Side-chain swaps in a minibinder for FlgN

The binding site on the flagellar protein FlgN from Selenomonas poses a problem of mixed chemistry. Its helices present a long stretch of leucines and other nonpolar residues, interspersed with charged and polar side chains. A binder must cover the oily surface while leaving those polar groups with partners or access to water.

Target sequence: MAGTSSTTPELLQEGAGLLKQELLLGTEALQAAQQLRALLRERTPGQAMPEALGQLERVLGQLTQLSRRLDDFLARTGAARLTAFFTAQPPSQLRTGALALLARATSQQRALRRELAGAQALLAQGKAFADFHVNIMNQTVASDTYTKPGGESPELLRGRKMFDANV

The starting binder has 74 residues and two helices: GPIELPGMSPLEQSSHFFYILHRVEATMAQYEAKIALLSDDWDERAEPRALARENRRASAAYLRDHLELERRLA

Every structure here is a computer model, and every binding outcome is predicted from such models rather than measured. Each variant is compared with the parent, meaning the best design so far.

1. Q: Binder Y31, in helix 1, rests against target L112 and L116. Hypothetically, would swapping Y to V at position 31 make binding worse or better? A: Far better, by prediction, and this variant becomes the parent. V31 meets target L112 and R113, the pose shifts, and binder S14 gains a hydrogen bond to target D131. The smaller side chain may let the whole helix settle more comfortably.

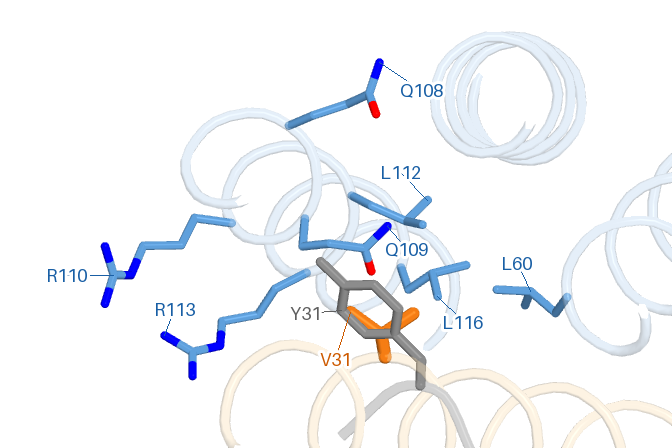
Y to V at position 31, with the old side chain gray, the new one orange, and target residues including L112, R113 and L116 blue. Here and below, any dashes link polar atoms that lie close in one sampled model; the text counts only contacts that most of the models share.

2. Q: Binder L37, in helix 1, touches target S67 and L70. After swapping L to M at position 37, does the binder bind more or less avidly? A: Apparently neither; predicted binding looks unchanged, and the parent stays. Methionine keeps these neighbors and reaches target D71, probably doing much the same nonpolar job.

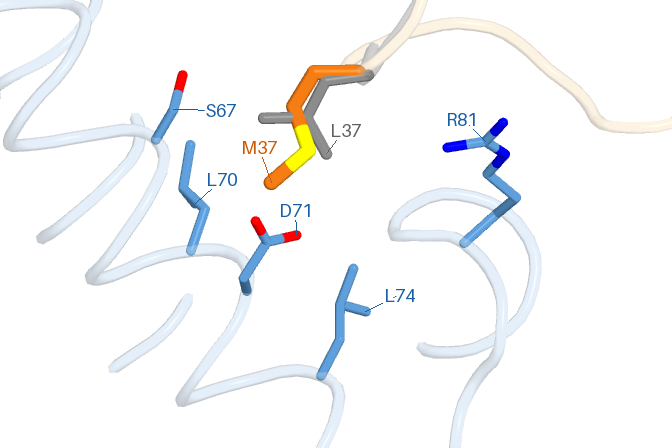
L to M at position 37, with target S67, L70 and D71.

3. Q: Binder P48, in helix 2, only grazes target R113. Is binding impaired by swapping P to A at position 48? A: Not at all; it is predicted to be enhanced, and the swap carries forward. Alanine is just as marginal a contact, though elsewhere binder E4 gains a salt bridge to target R43. Proline disrupts helical hydrogen bonding, so a steadier helix is a plausible cause.

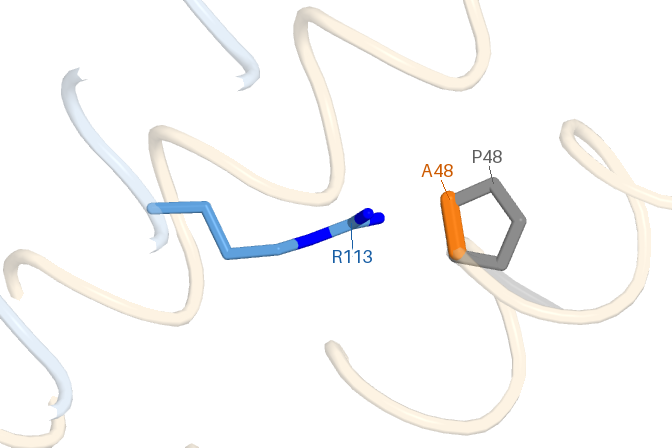
P to A at position 48, with target R113.

4. Q: Binder loop residue I3 lies against target L40, P45 and L122. In helix 1, binder K34 forms a salt bridge to target E22 and hydrogen bonds to S67 and the L63 backbone. Would swapping I to L at position 3 and K to R at position 34 make binding worse or better? A: Neither, in the model, so the parent stays. L3 touches target R43 instead, while R34 loses the salt bridge and hydrogen-bonds to target Q109. Gains may offset losses.

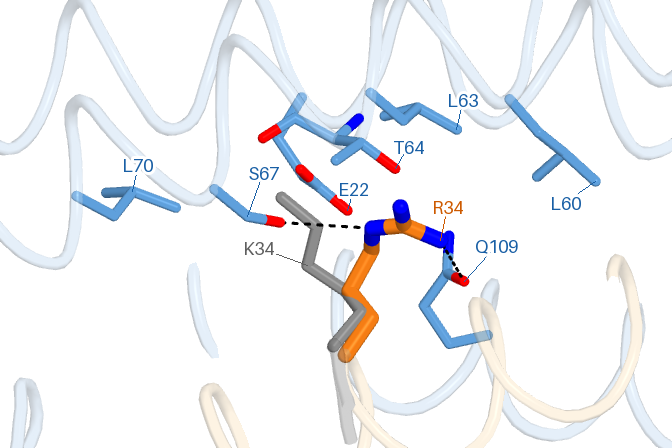
K to R at position 34, with target E22, L63, S67 and Q109.

5. Q: Binder I20, in helix 1, nestles against target M49 and L123. After swapping I to Q at position 20, does the binder bind more or less avidly? A: Computed binding looks unchanged, and I20 stays. Glutamine touches the same residues, perhaps because its methylene groups can stand in for isoleucine's nonpolar surface.

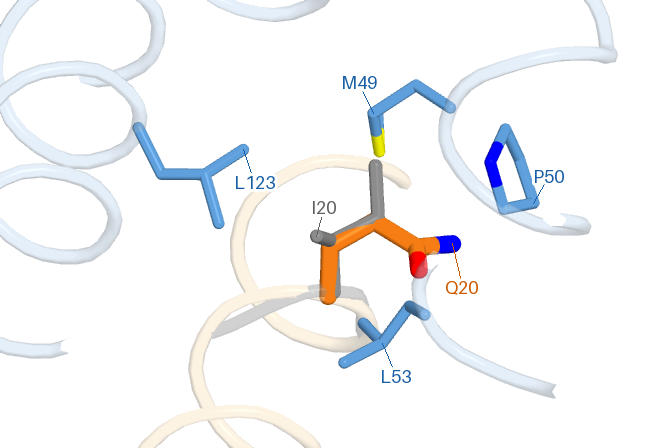
I to Q at position 20, with target M49, L53 and L123.

6. Q: Binder K34 pairs with target E22 and hydrogen-bonds to S67 and the L63 backbone. Is binding impaired by swapping K to R at position 34 alone? A: No, it is predicted to be preserved, and the parent stays. Arginine gives up target E22 but hydrogen-bonds to S67 and Q109, suggesting that either long, basic side chain can find polar partners here.

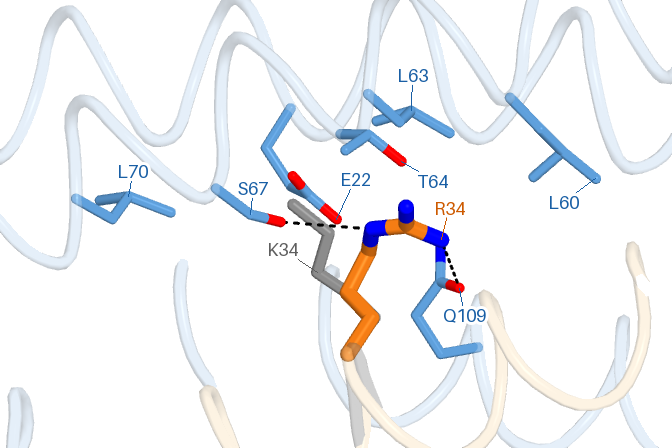
K to R at position 34, with target E22, S67 and Q109.

7. Q: Binder L21, in helix 1, contacts target L123 and K127. Hypothetically, would swapping L to M at position 21 make binding worse or better? A: Neither, by prediction, so L21 remains. Methionine loses target K127 but still covers L123, which may be enough for a flexible nonpolar replacement.

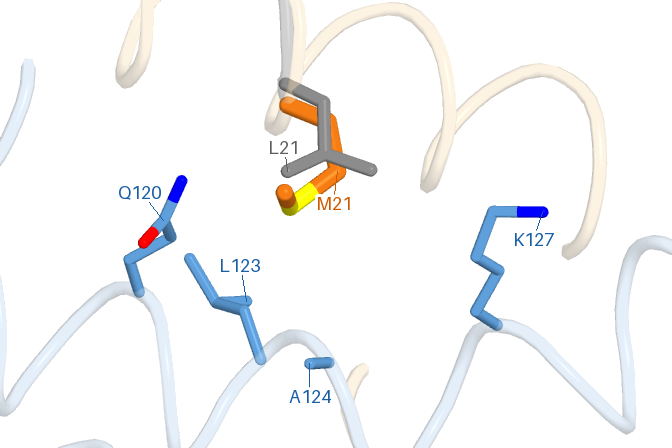
L to M at position 21, with target L123 and K127.

8. Q: Binder L38, at the end of helix 1, sits among target E22, L102, A105 and T106. After swapping L to F at position 38, does the binder bind more or less avidly? A: Apparently neither, in the model, and the parent stays. The ring keeps those neighbors and adds target L19, L70, L82 and Q109. The wider contact brings no evident benefit, perhaps because leucine already fills the space adequately.

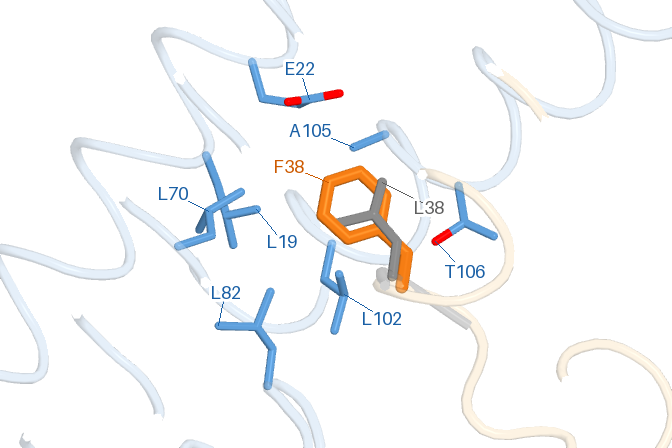
L to F at position 38, with target L19, L70, L82 and L102.

9. Q: Binder L38 contacts target E22, L102, A105 and T106, while the binder's adjacent loop residue S39 brushes target R81 and T106. Is binding impaired by swapping L to F at position 38 and S to V at position 39? A: Yes, severely, by prediction, and both swaps are dropped. The binder adopts a different pose, with F38 against target E22, L66 and L70, and V39 against target A105, T106 and Q109. Since F38 alone is neutral, valine is implicated, at least in this pairing. It may compete for the surface that position 38 normally occupies.

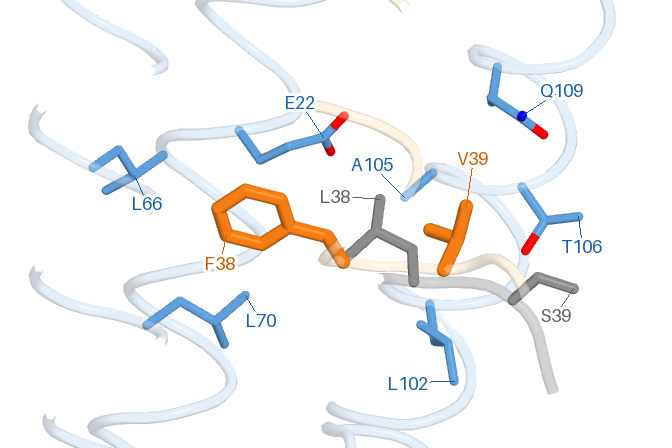
L to F at position 38 and S to V at position 39, with target L70, A105, T106 and Q109.

10. Q: Binder E25, in helix 1, scarcely reaches target Q120. Would swapping E to Y at position 25 make binding worse or better? A: Neither is predicted, and E25 stays. Tyrosine leans on target Q120 and the pose shifts. Binder S14 and F18 gain contact with target A130, while binder E4 loses its bonds to target R43, possibly an even trade.

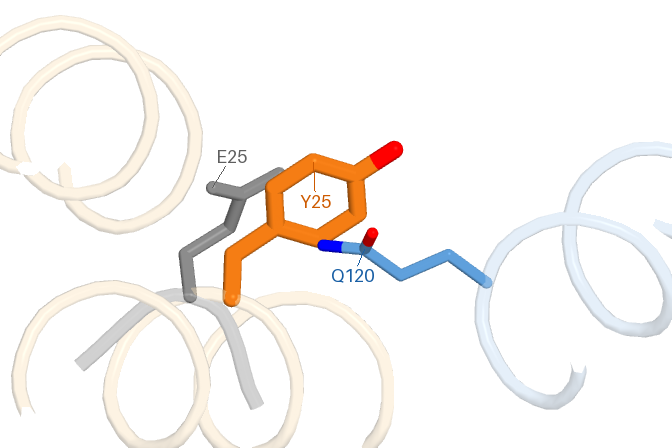
E to Y at position 25, with target Q120.

11. Q: In helix 1, binder H16 has no lasting target contact, and binder F18 rests on target K127. After swapping H to W at position 16 and F to A at position 18, does the binder bind more or less avidly? A: More avidly, the model suggests, and both swaps join the parent. W16 covers target P45 and M49. A18 hardly reaches target K127, which now hydrogen-bonds to binder S14. New nonpolar packing and more room around the lysine could each help, but neither swap is tested alone.

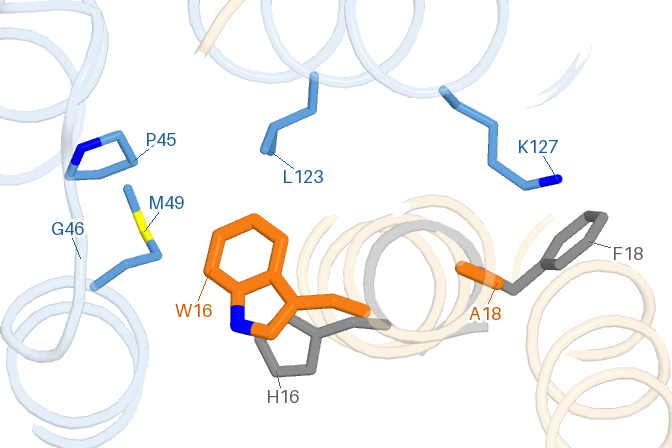
H to W at position 16 and F to A at position 18, with target P45, M49 and K127.

12. Q: Binder I3 touches target L40, P45, L122 and L123. Is binding impaired by swapping I to S at position 3? A: No, modelled binding is preserved, and the parent stays. Serine loses that packing and merely skims target Q47, so this loop side chain probably contributes less than its contacts suggest.

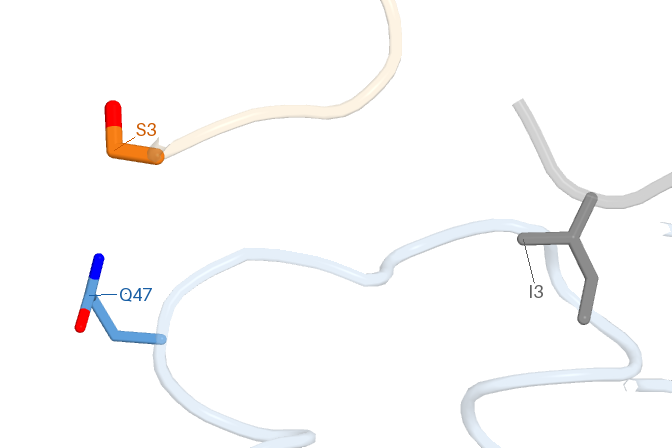
I to S at position 3, with target Q47 and the old binder laid onto the new pose.

13. Q: Binder R45, in helix 2, lies against target R81, another positive residue. Hypothetically, would swapping R to N at position 45 make binding worse or better? A: Far worse, by prediction, so R45 stays. Asparagine finds no stable partner on the target, and binder S14 loses its hydrogen bond to target K127. Arginines can stack despite their like charges, and that packing may outweigh the repulsion.

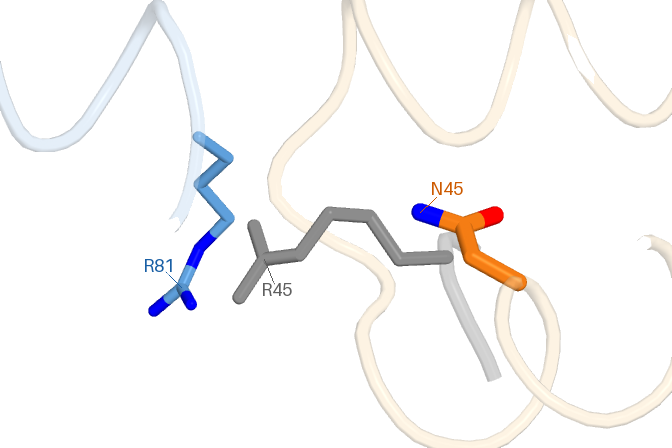
R to N at position 45, with target R81.

14. Q: Binder I35, in helix 1, fits against target Q109 and R113. After swapping I to F at position 35, does the binder bind more or less avidly? A: Much less avidly, in the model, and I35 is kept. The ring makes only glancing contact with target Q109, and distant binder W16 loses target M49. Phenylalanine's shape probably fits poorly here, disturbing how the helix sits.

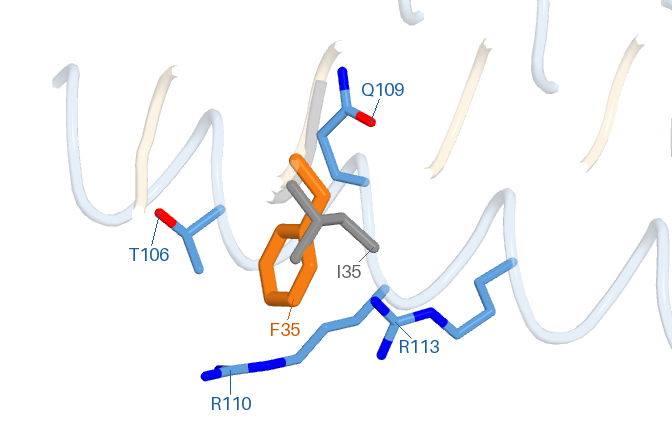
I to F at position 35, with target Q109 and R113.

15. Q: Binder L11, early in helix 1, contacts target V134. Is binding impaired by swapping L to K at position 11? A: No, it is expected to hold, and the parent stays. Lysine largely leaves target V134, and near the end of the interface its charge can presumably remain in water.

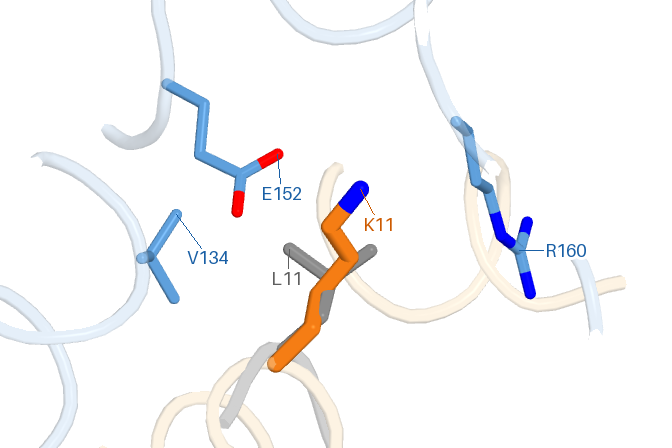
L to K at position 11, with target V134, E152 and R160.

16. Q: In the parent carrying W16 and A18, binder L38 still meets target E22, L102, A105 and T106. Would swapping L to F at position 38 now make binding worse or better? A: Neither, by prediction, so L38 remains. The ring again adds target L19, L70, L82 and Q109, supporting the idea that this pocket accepts extra bulk without rewarding it.

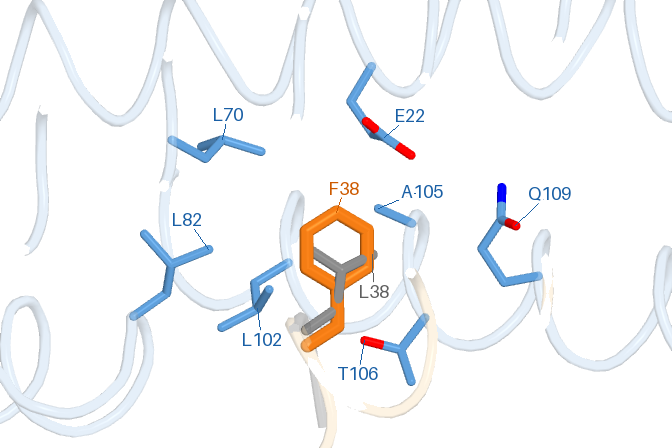
L to F at position 38, with target L70, L82, L102 and Q109.

17. Q: Binder E44, in helix 2, forms a salt bridge with target R110. After swapping E to N at position 44, does the binder bind more or less avidly? A: Far less avidly, the prediction indicates, and E44 stays. The binder takes a different pose, with asparagine touching and hydrogen-bonding to target R113. The lost charge pair likely helps hold the parent in register.

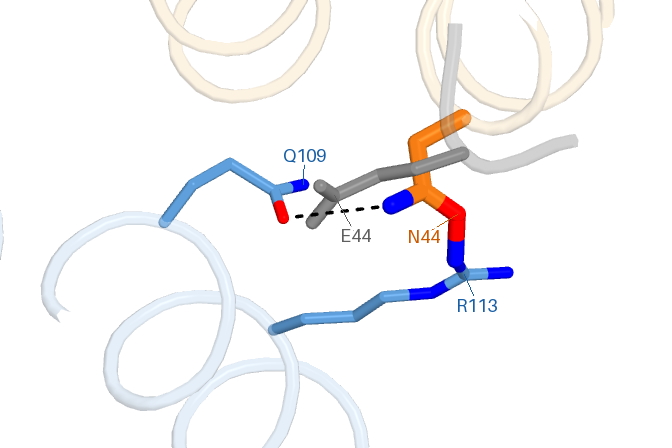
E to N at position 44, with target Q109 and R113 and the old binder laid onto the new pose.

The best design overall is variant 11, which has a confidently modelled interface and is predicted to bind far better than the start. It carries Y to V at position 31, P to A at position 48, H to W at position 16 and F to A at position 18.

Final sequence: GPIELPGMSPLEQSSWFAYILHRVEATMAQVEAKIALLSDDWDERAEARALARENRRASAAYLRDHLELERRLA

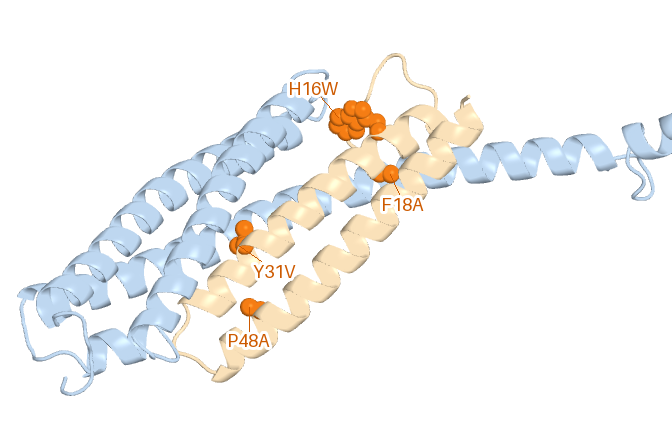
The whole final complex, with the target pale blue, the binder pale orange, and side chains that differ from the start as orange spheres.

For this target, the predictions favor a long helix with a well-fitted nonpolar face. They prefer compact valine to tyrosine at binder position 31, beside target L112 and R113, and isoleucine to phenylalanine at position 35, beside target Q109 and R113. They also favor binder W16, over target P45 and M49, together with a small A18. Binder F17, I20, L21 and V24 surround target L123, and binder M28 covers target L116, although positions 17, 24 and 28 are untested.

Around that face, the models favor an acidic residue at binder position 44 for target R110, arginine at 45 against target R81, and helix-friendly alanine at 48. Either lysine or arginine serves at 34. Binder R23, E32 and D65 form salt bridges with target E57, R113 and K127 respectively, but no variant tests their value. Binder positions 3, 11, 20, 21, 25, 37 and 38 tolerate the single swaps tried, without predicted gain.

The predictions argue against aromatic bulk at binder positions 31 and 35, asparagine in place of the charges at 44 and 45, and valine at 39 alongside phenylalanine at 38. On this surface they favor good fit and well-placed charged side chains over added contact alone.